# Designing a minibinder against a bacterial cyclophilin-like fold protein

Target sequence: MTTRLMTIKRTLLALALGIVTSCAQSENPTNIQEHAMNIVMEIDGIELPGTLNDSAAARDFAAMLPLTLTLEDYASTEKISDLPGKLSTVGSPSGTAAKAGDITYYAPWGNLAIFYKPFHHASGLIKLGSFDKGAQGLMFNGKKNVVIRVVE

Starting minibinder: MTILEKFKEKLEDLYDNTTFTNKEDLEYGMNMIAHNFLKRYEGSITPEEVEEVKQELAEQKKKRLA

Predicted starting complex, target first:
């Protein structure tokens, strides 16, 4: 370690290599794009934007999209529908509480559960993501056919 | 074999594969399974039959939670 190696000329070369390397590594974001999954749910021609997390369950859910589902109310807290297959729960907590707008999966049965009110911790409940505007548009009466799809 | 026996098996799978933290948590799980089962097998089992099995298993499992 010499003062001349710490001088502007050698430090600038090291900084330039570090900056270029840092920038190149930072700008190789292939996995980041796949982890930041945006979705929409269309109800009666209105699109509700949402975001999925990067859990194994959320990736399995995203891999099923697009889906046409019939949502119906359960217990005045959530809208539910069966899914065409099971989601992996590897790496997910054993359960979670929910907030209004949360998109979840009830693993013991295998259904989607979209909350429009806060909900206590429930074992087997797995968070997949949330709608960006919370519960707005989720408090409809009766059954609704919806389409859920990935967006860029 | 019977639809009611399938329901009991589904509830037992719930208990075997889920660690419940309290009574409210257990009741949510049992009620969700019961609701979906009645919907899927509408006309083949009655709500009374489902409720009876649910309550019997809930009493059994509550003793383990206490």
């Amino acid at each position: 370690m010499t003062t001349r190696l710490m001088t502007i000329k050698r430090t600038l070369l090291a900084l330039a290599l570090g900056i270029v390397t840092s920038c190149a590594q930072s700008e190789n974001p292939t996995n980041i794009q796949e982890h930041a999954m945006n979705i929409v749910m269309e109800i009666d021609g209105i699109e509700l934007p949402g975001t999925l997390n990067d859990s194994a369950a959320a990736r399995d859910f995203a891999a099923m999209l697009p889906l046409t589902l019939t949502l119906e109310d359960y217990a005045s807290t959530e809208k539910i529908s069966d899914l065409p297959g099971k989601l992996s729960t590897v790496g997910s907590p054993s359960g979670t509480a929910a907030k209004a707008g949360d998109i979840t999966y009830y693993a013991p049965w295998g259904n989607l559960a979209i909350f429009y009110k806060p909900f206590h911790h429930a074992s087997g409940l797995i968070k997949l993501g949330s709608f960006d505007k919370g519960a707005q548009g989720l408090m409809f009466n009766g059954k609704k056919n919806v389409v859920i799809r990935v967006v860029e | 074999m019977t639809i009611l026996e399938k329901f009991k098996e589904k509830l037992e799978d719930l208990y075997d594969n889920t660690t419940f933290t309290n009574k409210e948590d257990l009741e949510y799980g049992m009620n969700m399974i019961a609701h979906n089962f009645l919907k899927r097998y509408e006309g083949s089992i009655t709500p009374e039959e489902v409720e009876e099995v649910k309550q019997e298993l809930a009493e059994q499992k509550k003793k383990r939670l206490a």

All structures and outcomes here were computed rather than measured, with each edit's effect inferred from a predicted complex.

## Round 1: T21L/F37I/K39Y

T21L/F37I/K39Y lowered predicted affinity relative to the starting design, our first incumbent. L21, in the binder's loop, settled against target H121, and I37, in helix 2, still met target W109. Nearby, Y39 gained a hydrogen bond to target K143 but gave up lysine's salt bridge to target E72, possibly a poor trade.

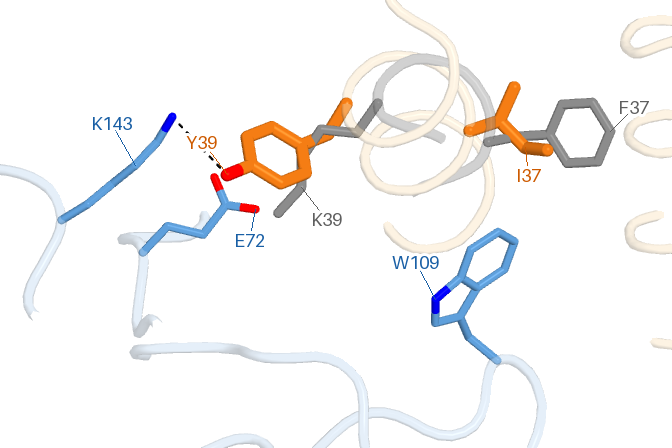
K39Y and F37I near target E72, W109 and K143, with old side chains gray, new ones orange and target residues blue. These views use one predicted model apiece and draw its polar contacts as dashes; only those that persist from model to model count as bonds in the text.

## Round 2: T18Y/E24I

With T18Y/E24I, predicted binding improved, and this design became the incumbent. In the loop, tyrosine extended threonine's contact with target S123 to P108 and G124. In helix 2, isoleucine replaced glutamate against target H120, perhaps offering the ring a better nonpolar surface. Either edit could have been responsible.

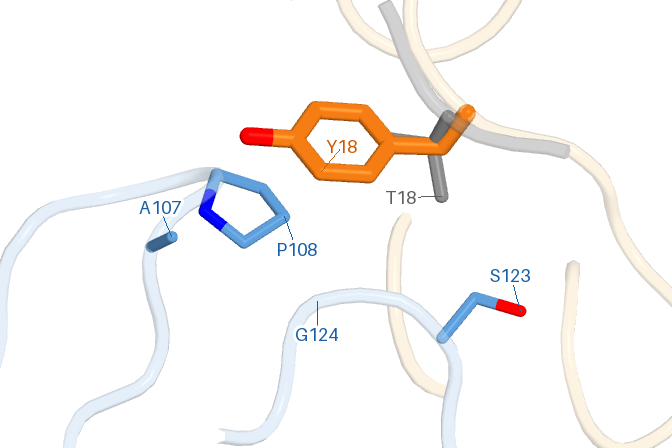
T18Y beside target P108, S123 and G124.

## Round 3: Y18D/Y28F/M32R

Y18D/Y28F/M32R made a far poorer predicted binder. D18 lost steady contact with the target. In helix 2, Y28 had hydrogen-bonded to target E78 and rested against Y106, F119 and A122; phenylalanine, lacking the hydroxyl, kept only F119. R32 formed a salt bridge with target E78 but lost methionine's contact with I80.

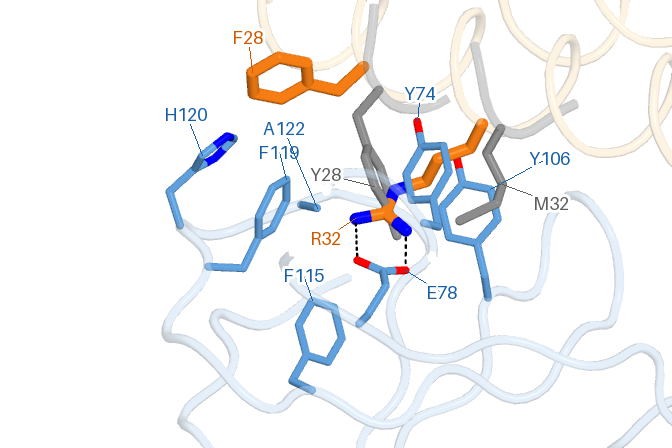
M32R and Y28F among target Y74, E78, Y106 and F119.

## Round 4: L14Y/N36L

L14Y/N36L was predicted to bind more weakly. Y14, in helix 1, lay against target P108, as leucine had. L36, in helix 2, kept target W109 and reached N111 too. Nothing in these contacts explained the decline.

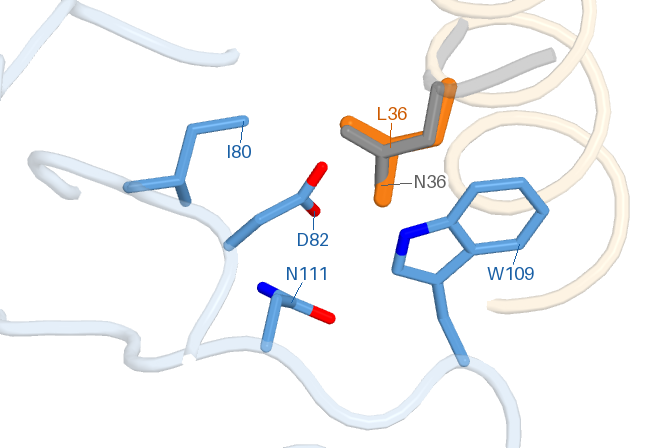
N36L near target W109 and N111.

## Round 5: Y18T/E27K/N36S

Y18T/E27K/N36S gave much higher predicted affinity and took over as the incumbent. Restoring T18 narrowed its contact to target S123, S36 stayed against target W109, and position 27, in helix 2, made no steady contact before or after. Binder I33 regained target P108. Smaller side chains or the altered charge may have helped, but the cause was unclear.

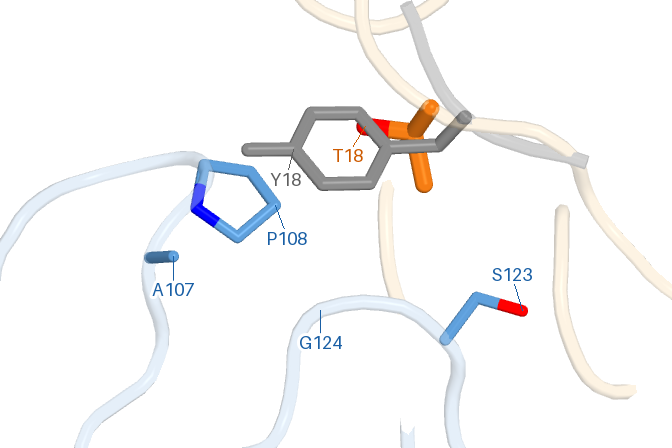
Y18T beside target P108, S123 and G124.

## Round 6: I24Q/D25I

I24Q/D25I sharply reduced predicted binding, and the binder could no longer be placed reliably. In the incumbent, I24 leaned on target H120, while D25 hydrogen-bonded to both the backbone and side chain of target S123. Isoleucine's side chain cannot make those bonds, a plausible reason for the loss.

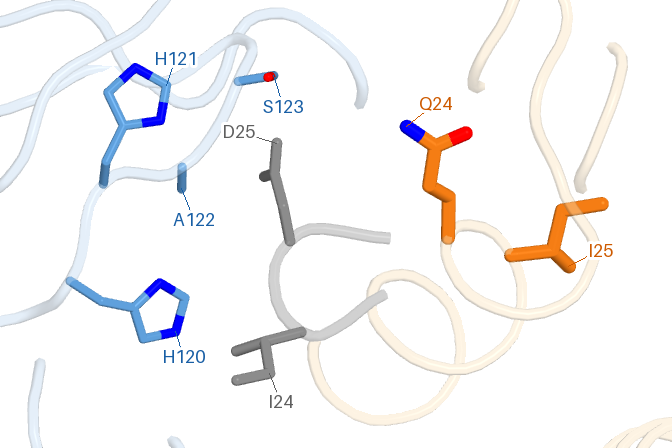
D25I and I24Q, laid onto the incumbent's pose, near target H120, A122 and S123.

## Round 7: K10F/L14N/F20L

K10F/L14N/F20L was predicted to destabilize the complex greatly, leaving its arrangement uncertain. In helix 1, K10 had touched target W109 and L14 had covered target P108; the loop's F20 only grazed target S123. Polar asparagine may have suited proline's nonpolar ring poorly, though the edits were not separated.

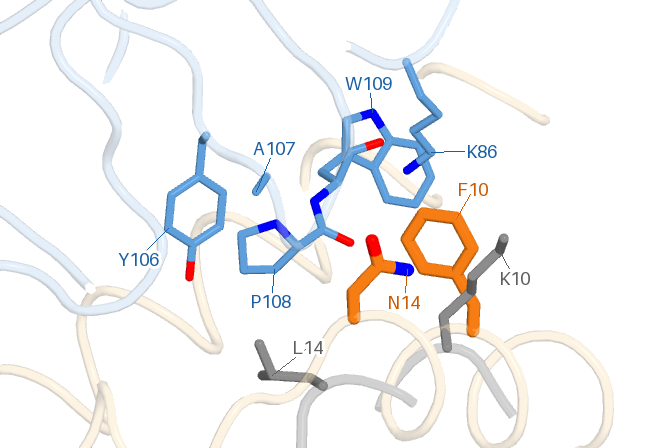
L14N and K10F, laid onto the incumbent's pose, near target P108 and W109.

## Round 8: I24E/M32R

Predicted affinity fell steeply with I24E/M32R. Glutamate at 24 no longer held target H120. Arginine at 32 again paired with target E78, but lost target I80 and the backbone hydrogen bond to Y74. The salt bridge apparently could not offset these losses.

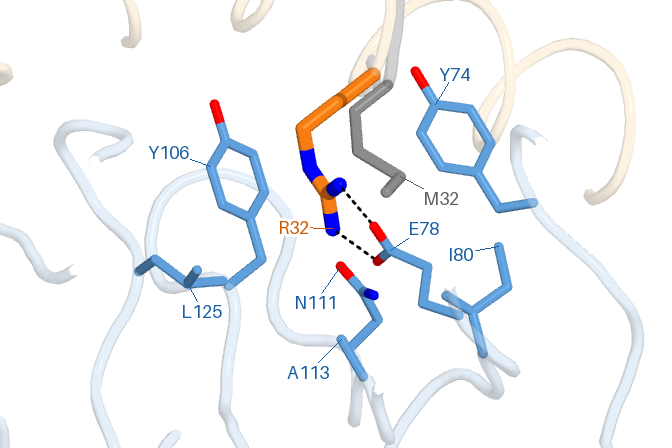
M32R among target Y74, E78, I80 and Y106.

## Round 9: T19Y/I24S/M32I

T19Y/I24S/M32I was a much poorer predicted binder. In the loop, Y19 kept its backbone hydrogen bond to target S123 and added contact with S94. But S24 scarcely reached target H120, and the shorter, branched I32 missed target I80. Thinner packing at both sites may have been the cost.

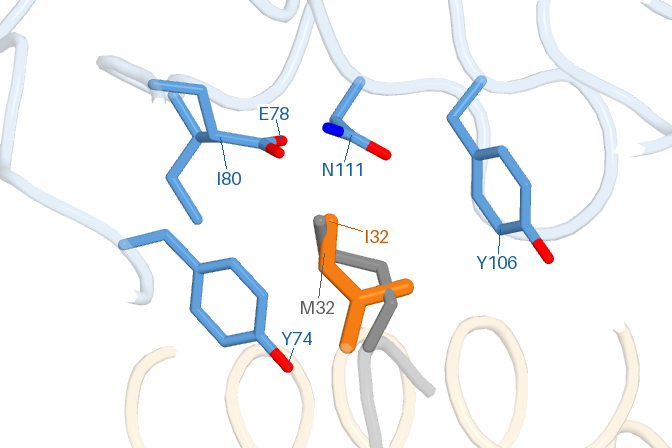
M32I among target Y74, I80 and Y106.

## Round 10: K10V/T21R

K10V/T21R reduced predicted binding. Valine preserved lysine's contact with target W109, and R21 hydrogen-bonded to target H121, which threonine had only brushed. An added hydrogen bond was thus no guarantee of improvement, and the contacts left the drop unexplained.

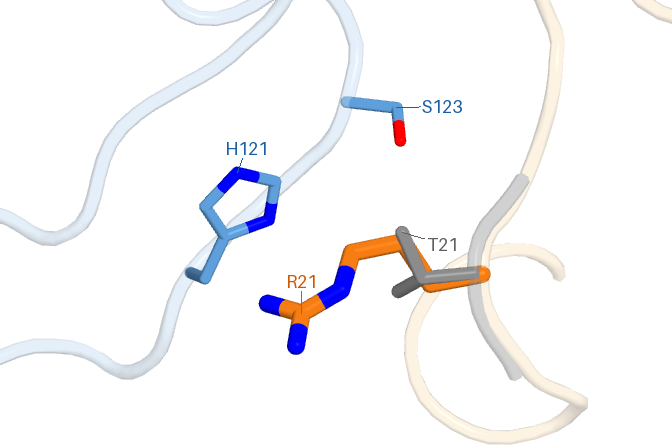
T21R beside target H121 and S123.

## Round 11: L14Y/Y28L

L14Y/Y28L was predicted to bind far more weakly, with no dependable placement on the target. L14Y had appeared in round 4's milder decline, so suspicion fell mainly on Y28L. Leucine lacks both the hydroxyl that bonded to target E78 and the ring that lay against target Y106 and F119.

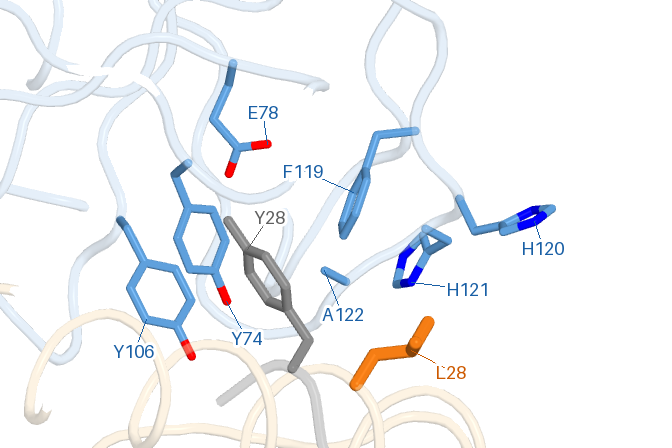
Y28L near target E78, Y106 and F119.

## Round 12: F20Y/I33L/R40M

For F20Y/I33L/R40M, predicted affinity was much lower. Y20 only skimmed the target. In helix 2, L33 kept target W109 but lost P108, while M40 kept target W109 but could not reproduce arginine's salt bridge to D82. Either loss could have contributed.

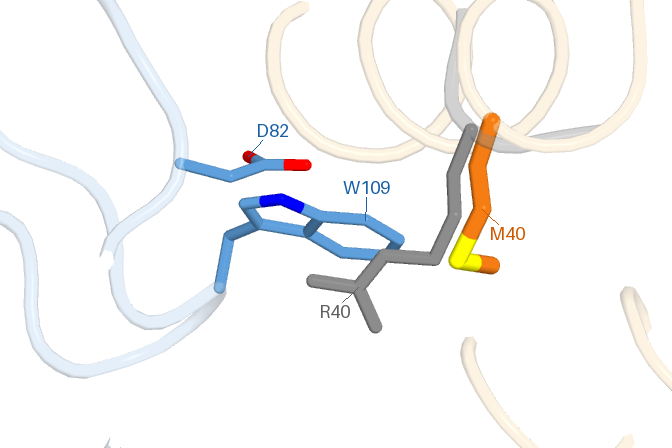
R40M beside target D82 and W109.

## Round 13: T18I/S36N

T18I/S36N left predicted binding about unchanged, so the incumbent stayed. I18 added target P108 to its S123 contact, and N36 hydrogen-bonded to target N111. Meanwhile, binder M32 lost target I80 and its backbone bond to Y74. Gains and losses may have cancelled.

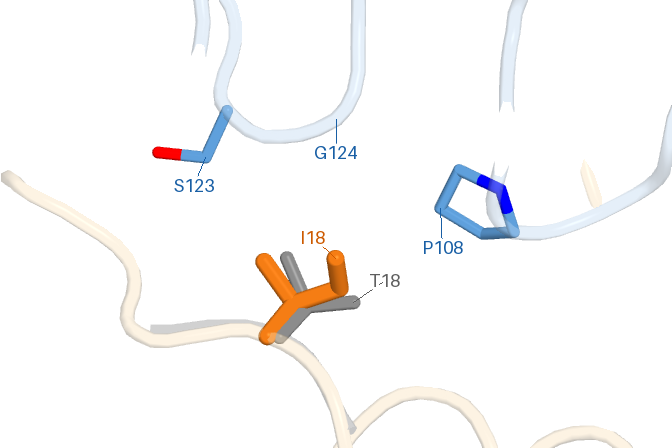
T18I beside target P108 and S123.

## Round 14: T19E/T21V/R40Q

Predicted affinity held roughly steady with T19E/T21V/R40Q, and the incumbent remained. E19 kept the bond to target S123, which ran through the binder's backbone, and V21 rested on target H121. Q40 retained target W109 without the D82 salt bridge, suggesting that this bridge was dispensable here and might not explain round 12.

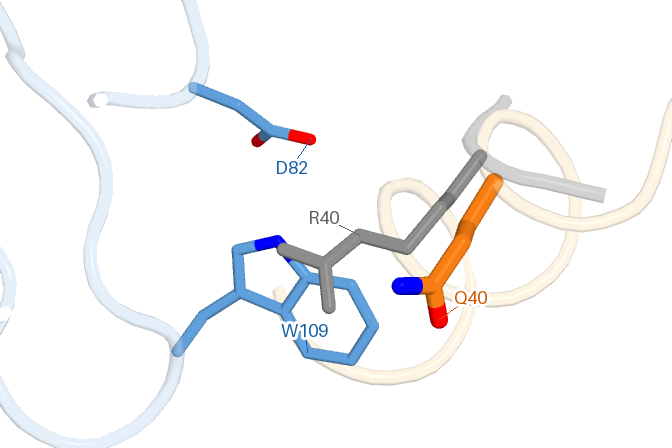
R40Q beside target D82 and W109.

## Round 15: N31V/S36I

N31V/S36I was predicted to destabilize the complex substantially. In helix 2, V31 lost the backbone hydrogen bond to target Y74. I36 spread beyond target W109 to I80 and N111, and binder H35 lost a hydrogen bond to target E72. Branched side chains may have shifted how the helix sat.

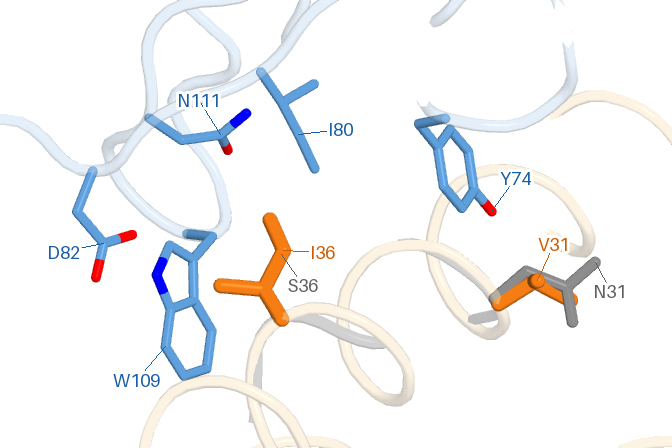
S36I and N31V near target Y74, I80, W109 and N111.

## Round 16: T18I/M32R/R40Q

T18I/M32R/R40Q was about as good a predicted binder as the incumbent, which was retained. I18 again reached target P108, and Q40 gave up target D82. R32 lost target I80 and the backbone bond to Y74, but this time hydrogen-bonded to N111. Arginine at 32 could therefore be tolerated in some company.

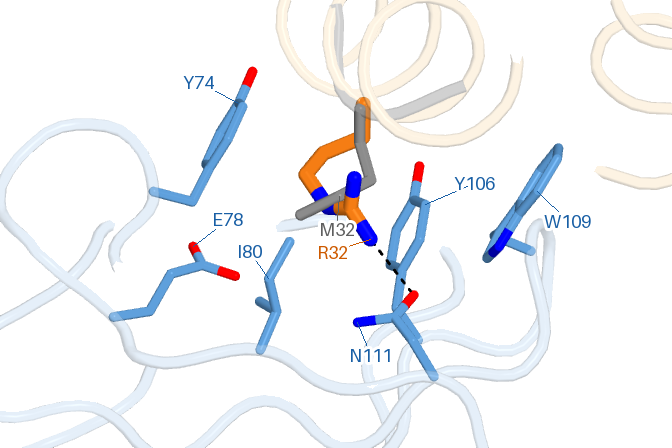
M32R among target Y74, I80, Y106 and N111.

## Round 17: F20M/S36D

F20M/S36D greatly reduced predicted binding. M20 settled on target S123, while binder T18 lost that contact and I33 lost target P108. D36 still touched target W109 but put a negative charge near target D82, so repulsion was a plausible contributor.

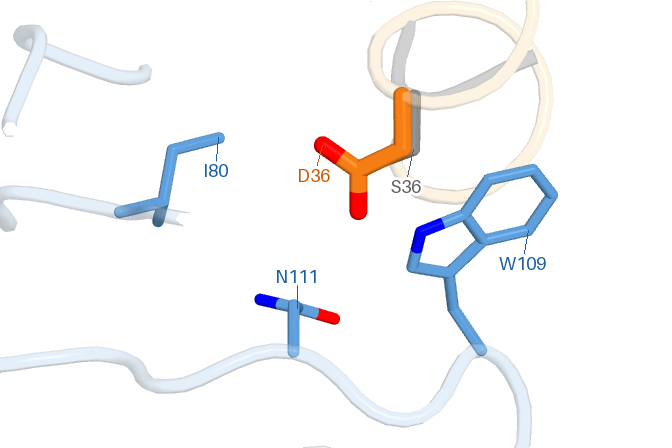
S36D near target I80, W109 and N111.

## Round 18: K27E/M32R/R40Q

K27E/M32R/R40Q gave far lower predicted affinity. R32 and Q40 made the same contacts as in round 16, E27 made no steady ones, and binder H35 lost its bond to target E72. The contrast with round 16 pointed to the charge reversal at 27, the absence of I18, or both.

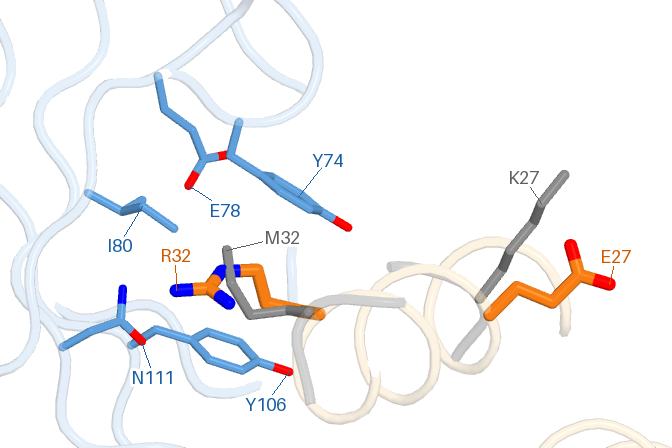
M32R and K27E, with target Y74, E78, Y106 and N111.

## The final design

The best design came from round 5 and carried E24I/E27K/N36S relative to the start. It was predicted to bind much more tightly, with a confidently modelled interface.

Final minibinder: MTILEKFKEKLEDLYDNTTFTNKIDLKYGMNMIAHSFLKRYEGSITPEEVEEVKQELAEQKKKRLA

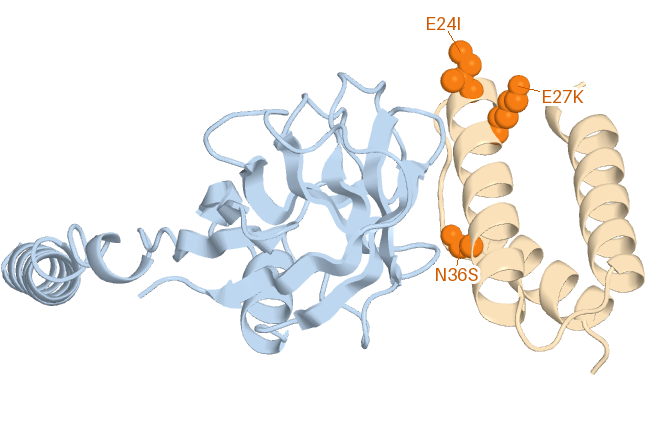
The final complex, with the target pale blue, the binder pale orange and side chains that differ from the start as orange spheres.

## What this target wants

Because edits always came in groups, these preferences are inferences. At the center of helix 2, the predictions favor tyrosine at 28, joining a hydrogen bond to target E78 with aromatic packing, and flexible methionine at 32 against target Y74, I80 and Y106. They favor nonpolar isoleucine at 24 on target H120, and aspartate at 25 to hydrogen-bond with target S123.

Around target P108 and W109, they favor keeping the binder's L14, I33 and F37, with a small, neutral polar residue at 36. They also lean toward retaining binder N31 by target Y74, K39 by target E72, and K27, despite its lack of steady contact. Binder positions 18 and 40 appear more forgiving, accepting isoleucine and glutamine respectively.

The predictions argue against aspartate or bulky nonpolar residues at 36, polar replacements at 24, and giving up Y28 or D25. Above all, they favor preserving this central fit over collecting extra contacts at its edges.